The target was a PTS EIIA type-2 domain-containing protein from Limosilactobacillus fermentum.

Target sequence: MKKFIIWNAEMPSGTKEGFMDWEANFLAQEGIVGNIQSVKQALKEREDAGSTLITEQLALPHFKIDEAKEAAIIFVQSAQPIAEWELGISIDRFLCIVVPDSKNKKDLEQLKNFFVWMASDGILEELSLGSKEVVQGLISQMED

Starting minibinder: HRTPEEDRQQTAQIDRIILAALDAFVGTAVRHAKAVGRAKGKTEAQLAEDERKLREIGEHFKAMFRPMLAELQ

Predicted starting complex, target first:
Amino acid sequence: MKKFIIWNAEMPSGTKEGFMDWEANFLAQEGIVGNIQSVKQALKEREDAGSTLITEQLALPHFKIDEAKEAAIIFVQSAQPIAEWELGISIDRFLCIVVPDSKNKKDLEQLKNFFVWMASDGILEELSLGSKEVVQGLISQMED
Amino acid sequence: HRTPEEDRQQTAQIDRIILAALDAFVGTAVRHAKAVGRAKGKTEAQLAEDERKLREIGEHFKAMFRPMLAELQ
């Protein structure tokens, strides 16, 4: 499983589409996926299916894509808020989750460890409102 | 070396553990949302709506894992 922390990310635009473009390109650049358009479609389909807001400040965009060979967790703080993430809601923090093909048992165990870690007291609050240094420290200390 | 049957059993155990971890995570998210919402003066109806939305997120995660569980049954 790969972990990324991108602070002050410059989005192509201040829109949900701009975020999806940024995320898909990032995953392709890191070699996690090969098809940018498939990632953008998966992100759009997930958002269309219902909210991903886990707190008032943090979205949890997530998808499974067959070409992904490993799990990835990407914390992103955007340089400018993404407007209208949901009706009337702007946010600038995203914890993106790429779910691997089910046959990757090692990454599924690491995703289990990730959700157990996310269940710990204070983690959601610090991811939502904590400083750069606190958030980076917490994610870097997360057990693989 | 594990046999094919032992390998299937280990995979099924990992999946049940992931589903339990998702339930724990959603439970923590719900408790956090209620604590924050009460501090902001949200009504019980607003807190219940927040809970419903959070549990829906958990169900979307489970749906991504559910095909693997069905294969192993």

Every structure and binding effect here was computed, not measured.

The first mutant combined D7->A and L22->Y in the binder's first helix. D7 had no steady partner, while L22 rested against the target's F115. For predicted binding, the pair was very harmful, and I kept the starting design as the reference. Y22 still reached F115, but the binder's F61 lost the target's L60 and I97, and its T11 lost a hydrogen bond to target K105. The larger ring may have displaced its neighbors, though D7->A could have contributed.

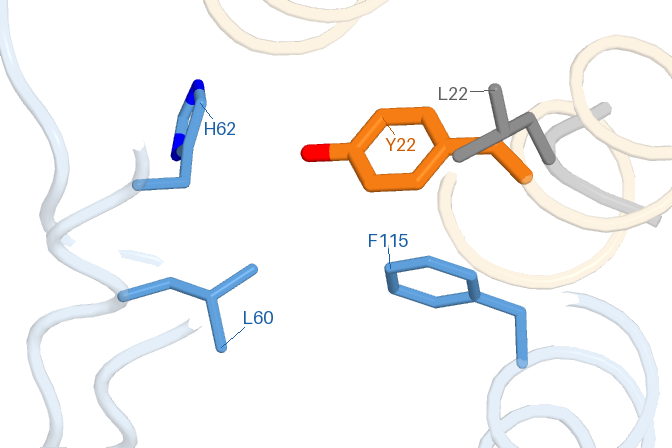
L22->Y near L60, H62 and F115, with the old side chain gray, the new one orange and the target's residues blue. The close-ups each come from a single predicted structure, whose polar contacts are dashed; the text follows the consensus of the predictions, so the two can differ.

Next came A21->F with T28->V, on the same helix. A21 grazed the target's K112, F115 and V116, and T28 hydrogen-bonded to the backbone of target A119. Given these edits, predicted binding dropped. F21 lay against F115 and V116, and V28 still touched A119, but valine has no hydroxyl to form that bond. Either the missing bond or the added bulk could have been responsible.

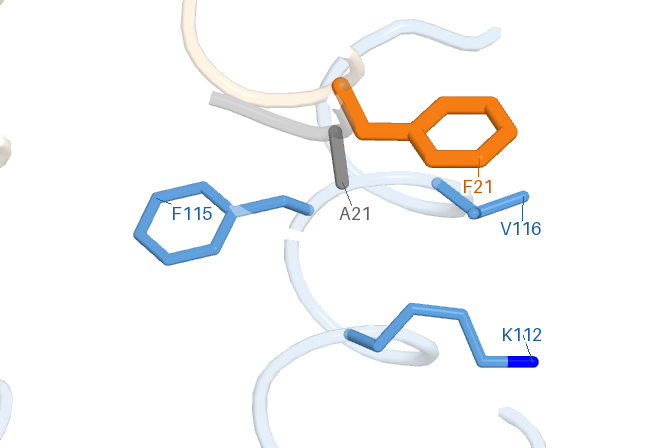
A21->F beside the target's K112, F115 and V116.

K42->H changed a lysine in the loop between the binder's helices, where it formed a salt bridge with the target's E56. With histidine swapped in, the binder was predicted to bind much like the starting design, which stayed in place. H42 only brushed E56. The binder's K40 also paired with that glutamate, perhaps making a second bridge dispensable.

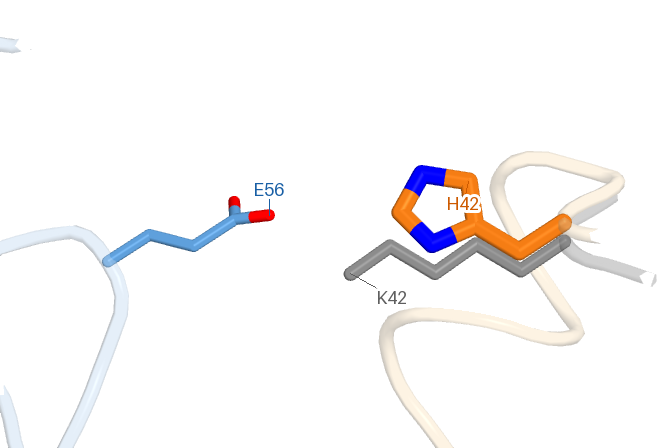
K42->H beside the target's E56.

A29->M lengthened a first-helix residue that touched the target's I54. For modelled binding, the edit was inconsequential, and it was not kept. Methionine reached both I54 and L124 on the target, but the binder's F25 lost those same partners, so one side chain apparently just took over from another.

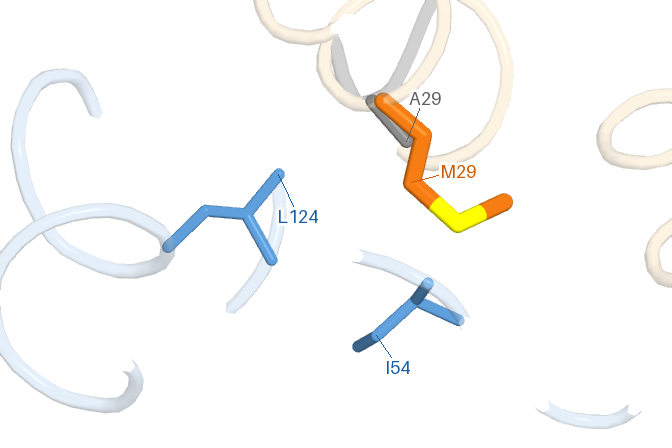
A29->M with the target's I54 and L124.

The next mutant edited both helices, with I17->E and F61->L. I17 lay along the target's K112, and F61 sat among the target's L60, H62, I97 and F115. Predicted binding rose, and this became the best design so far, with both edits carried forward.

E17 stayed against K112 and added a salt bridge to it, despite the like charge of target E109 nearby. Glutamate suits a lysine neighbor because it can meet both the carbon chain and the charged tip. L61 kept only H62 and F115, while the binder's Q10 replaced T11 in hydrogen-bonding to target K105. The bridge or an easier fit for leucine might explain the gain, but neither edit was tested alone.

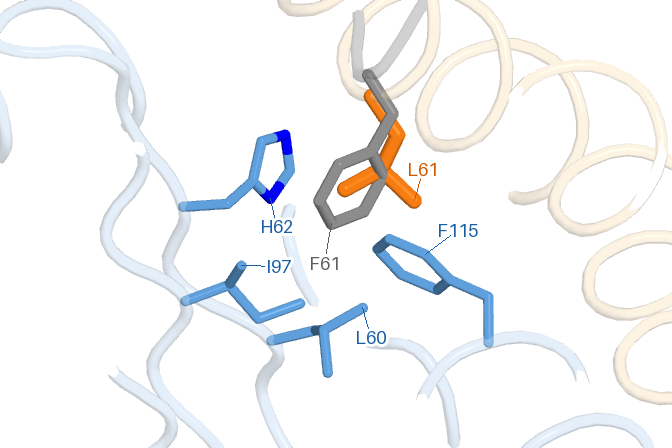
F61->L among the target's L60, H62, I97 and F115.

On that background came F25->R and K42->G. F25, in the first helix, nestled among the target's I54, L60, M118 and L124, and K42 paired with target E56. With these swaps, the design ended up a far weaker binder in the prediction. It could not be placed reliably on the target, so there were no new contacts to read. Burying a charge in a hydrophobic patch was a likely cost, and glycine may also have loosened the loop.

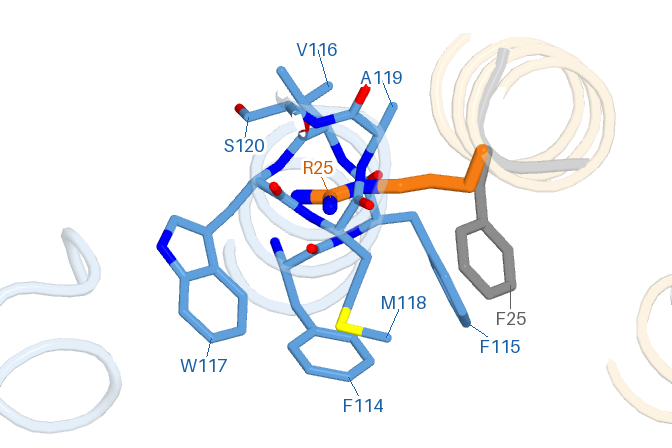
F25->R, superimposed on the earlier design's pose, near the target's F115, M118 and A119.

R2->L was then paired with I57->L. R2, near the binder's amino terminus, sat close to the like-charged target K105, and I57, in the second helix, touched the target's S51, T52 and I54. For predicted binding, the pair made little difference and was set aside. L2 removed the charge but scarcely reached K105, and L57 traded S51 for target H62. Either leucine or isoleucine seemed able to cover this surface.

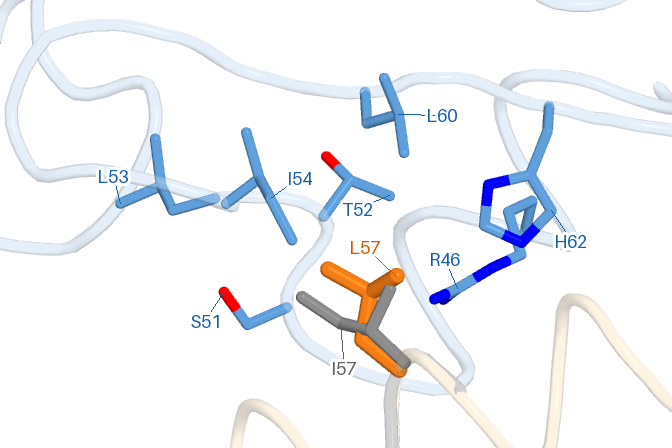
I57->L near the target's S51, T52, I54 and H62.

Another mutant joined I18->M with L61->R. I18 leaned on the target's L108 and K112, and L61 on the target's H62 and F115. Predicted binding fell sharply, and no dependable bound arrangement emerged. Arginine probably fitted poorly in a largely nonpolar site that had housed phenylalanine and leucine, although its effect could not be separated from the methionine's.

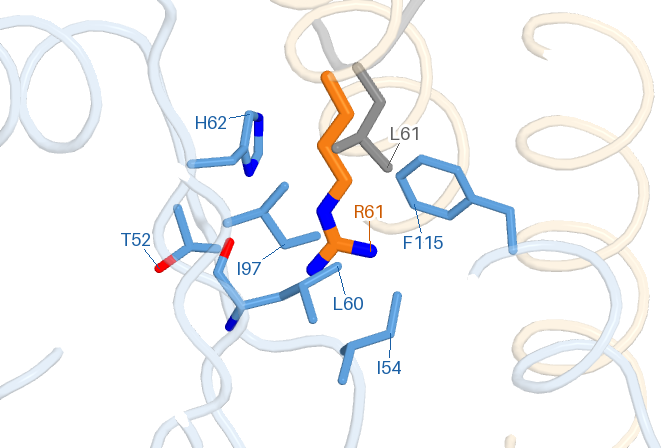
L61->R, overlaid on the earlier design's pose, among the target's L60, H62, I97 and F115.

L22->I altered the branching of a side chain that rested on the target's F115. With isoleucine in place, the binder was expected to bind about as well as the best design so far, so leucine stayed. I22 kept the F115 contact, as one might anticipate from a hydrophobic residue of the same size.

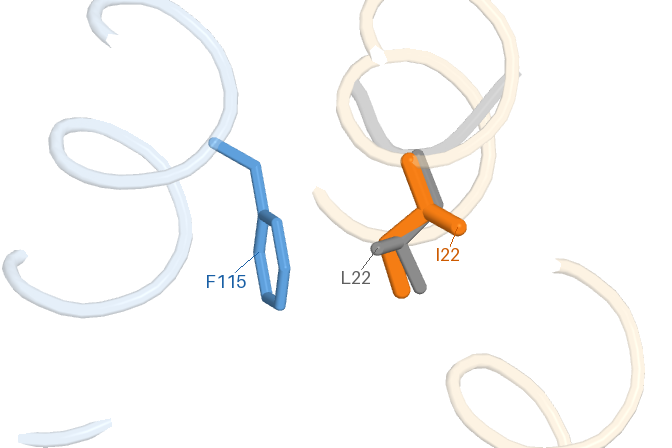
L22->I beside the target's F115.

L22->Y then returned on its own, again replacing the leucine against target F115. For predicted binding, it was harmful. Tyrosine still touched F115, but the binder's F65 lost that residue and target K103, and the binder's A29 lost target I54. Taken with the isoleucine result, this suggested room for a medium aliphatic side chain, with a larger, more polar ring disturbing the packing elsewhere.

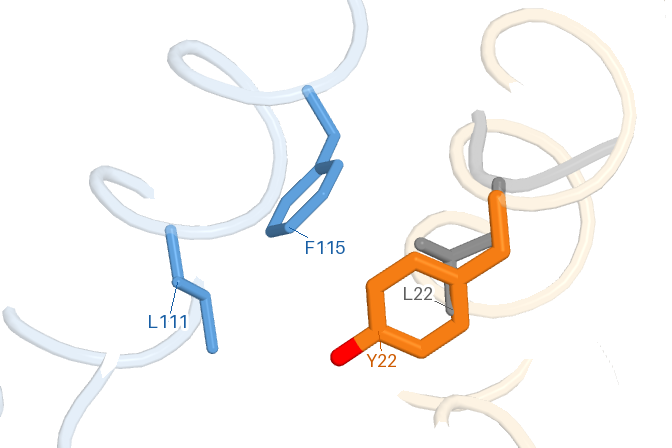
L22->Y with the target's L111 and F115.

F25->N came together with L54->I. F25 occupied the target's patch of I54, L60, M118 and L124, and the binder's L54, in the second helix, also touched the target's I54. Given both edits, computed binding dropped steeply. N25 hydrogen-bonded to the target backbone at F115 and A119 but gave up I54, L60 and L124, whereas the new isoleucine kept leucine's contact. The likelier explanation was that hydrogen bonds did not repay the lost hydrophobic burial.

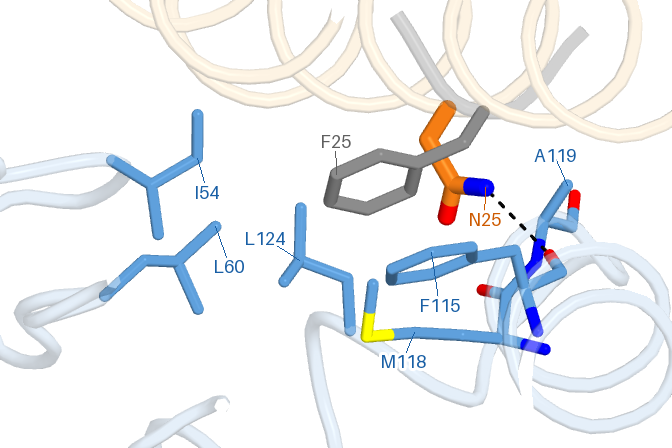
F25->N among the target's I54, L60, F115, M118, A119 and L124.

R2->L was next tried alone, replacing the arginine near the target's K105. The resulting binder was predicted to bind much like the best design so far, and the edit was dropped. Leucine again only skimmed K105. Repulsion between these charges probably cost little at a chain end that could move away.

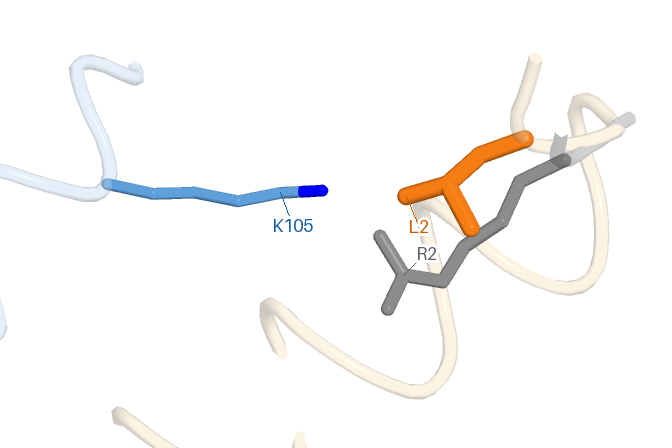
R2->L beside the target's K105.

I18->V and F25->I shrank two first-helix residues. I18 touched the target's L108 and K112, and F25 the target's I54, L60, M118 and L124. For modelled binding, the combination was essentially neutral and was not retained. V18 now met K112 and target F115, and I25 met the target's F115, M118 and A119. In this pairing, at least, position 25 seemed to need hydrophobic character more than an aromatic ring.

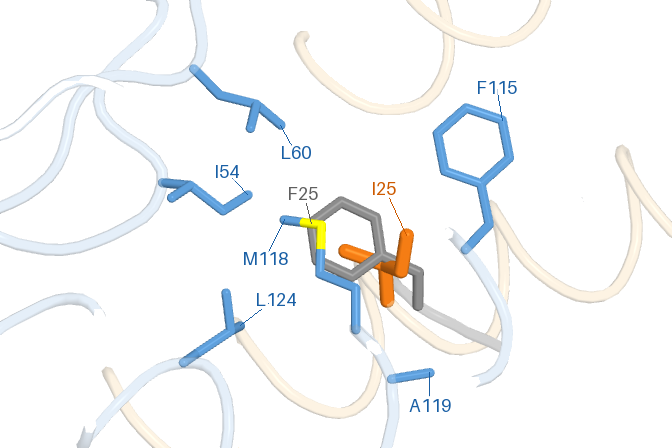
F25->I among the target's I54, L60, F115, M118, A119 and L124.

Then came I18->A with A29->Q, where I18 had lain against the target's L108 and K112, and A29 against the target's I54. Predicted binding declined greatly, leaving no trustworthy complex to inspect. Alanine may have removed too much of a side chain that had tolerated trimming to valine. Alternatively, glutamine's polar amide may have been unwelcome where the similarly long methionine had fitted.

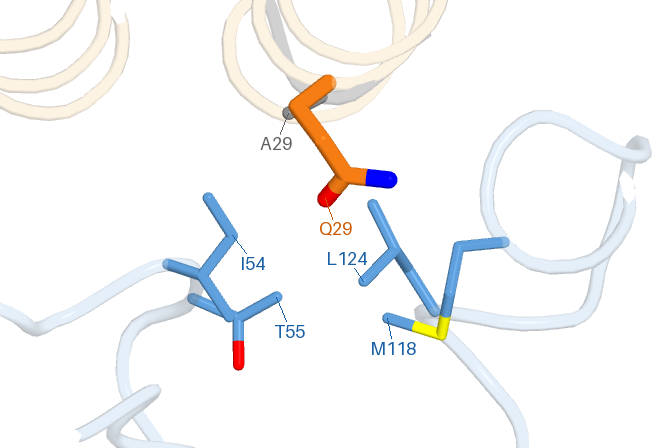
A29->Q, placed on the earlier design's pose, near the target's I54, T55, M118 and L124.

Q10->R was combined with L54->V. In the first helix, Q10 hydrogen-bonded to target K105, and in the second, L54 touched target I54. With these swapped in, predicted binding ended up level with the best design so far, and neither was kept. R10 formed a salt bridge with target E109, while V54 hardly reached the target's L53 and I54. Gains and losses may have cancelled, or both may have been small.

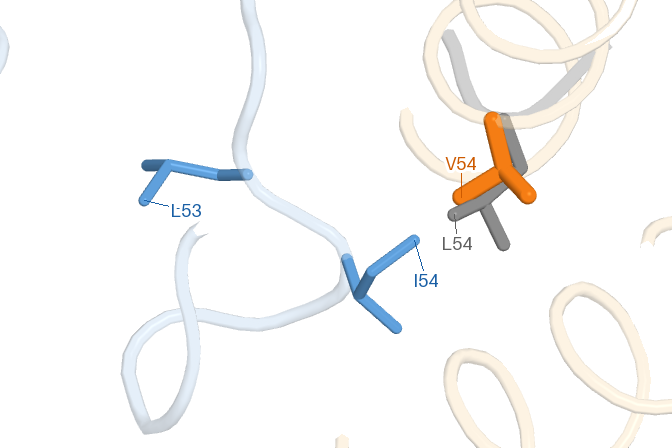
L54->V beside the target's L53 and I54.

D15->L replaced a first-helix aspartate that made only glancing contact with the target's L108. Given this edit, predicted binding rose, and the leucine was kept. L15 settled against L108, while the binder's I18 gained target F115 and its A21 gained target V116, although a few contacts elsewhere were lost. Exchanging a carboxylate for a nonpolar side chain beside L108 plausibly extended the hydrophobic interface, and here the gain belonged to a single edit.

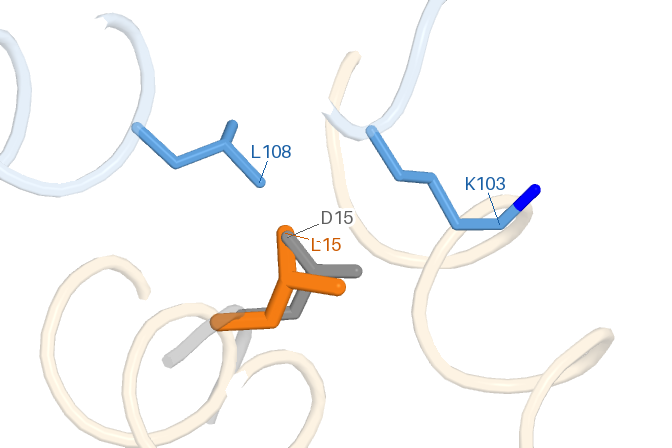
D15->L with the target's K103 and L108.

That mutant was the best overall. It carried D15->L, I17->E and F61->L, and was predicted to bind far better than the start, with a confidently modelled interface.

Final sequence: HRTPEEDRQQTAQILREILAALDAFVGTAVRHAKAVGRAKGKTEAQLAEDERKLREIGEHLKAMFRPMLAELQ

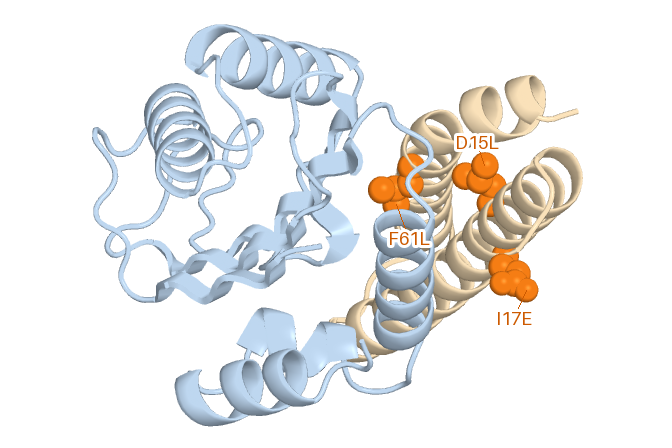
The whole final complex, with the target pale blue, the binder pale orange and the side chains that differ from the start as orange spheres.

So what did this target want from a binder? The predictions favored a hydrophobic face spread over two helices. On the first, that meant leucine at 15 against target L108, a branched aliphatic residue at 18, leucine or isoleucine at 22 against target F115, and a substantial nonpolar side chain at 25 near target M118. On the second, aliphatic residues at 54 and 57 covered target I54, and leucine at 61 met target H62. The binder's M64 and F65 extended that face over target V99, though neither was varied.

Around this core, the favored design placed glutamate at 17 against target K112, threonine at 28 against the backbone of target A119, and lysines near target E56. The predictions disfavored tyrosine at 22 most directly. On the less certain evidence of paired edits, they also argued against charged or polar residues at 25, arginine at 61, alanine at 18 together with glutamine at 29, and a bulky ring at 21 together with loss of the hydroxyl at 28.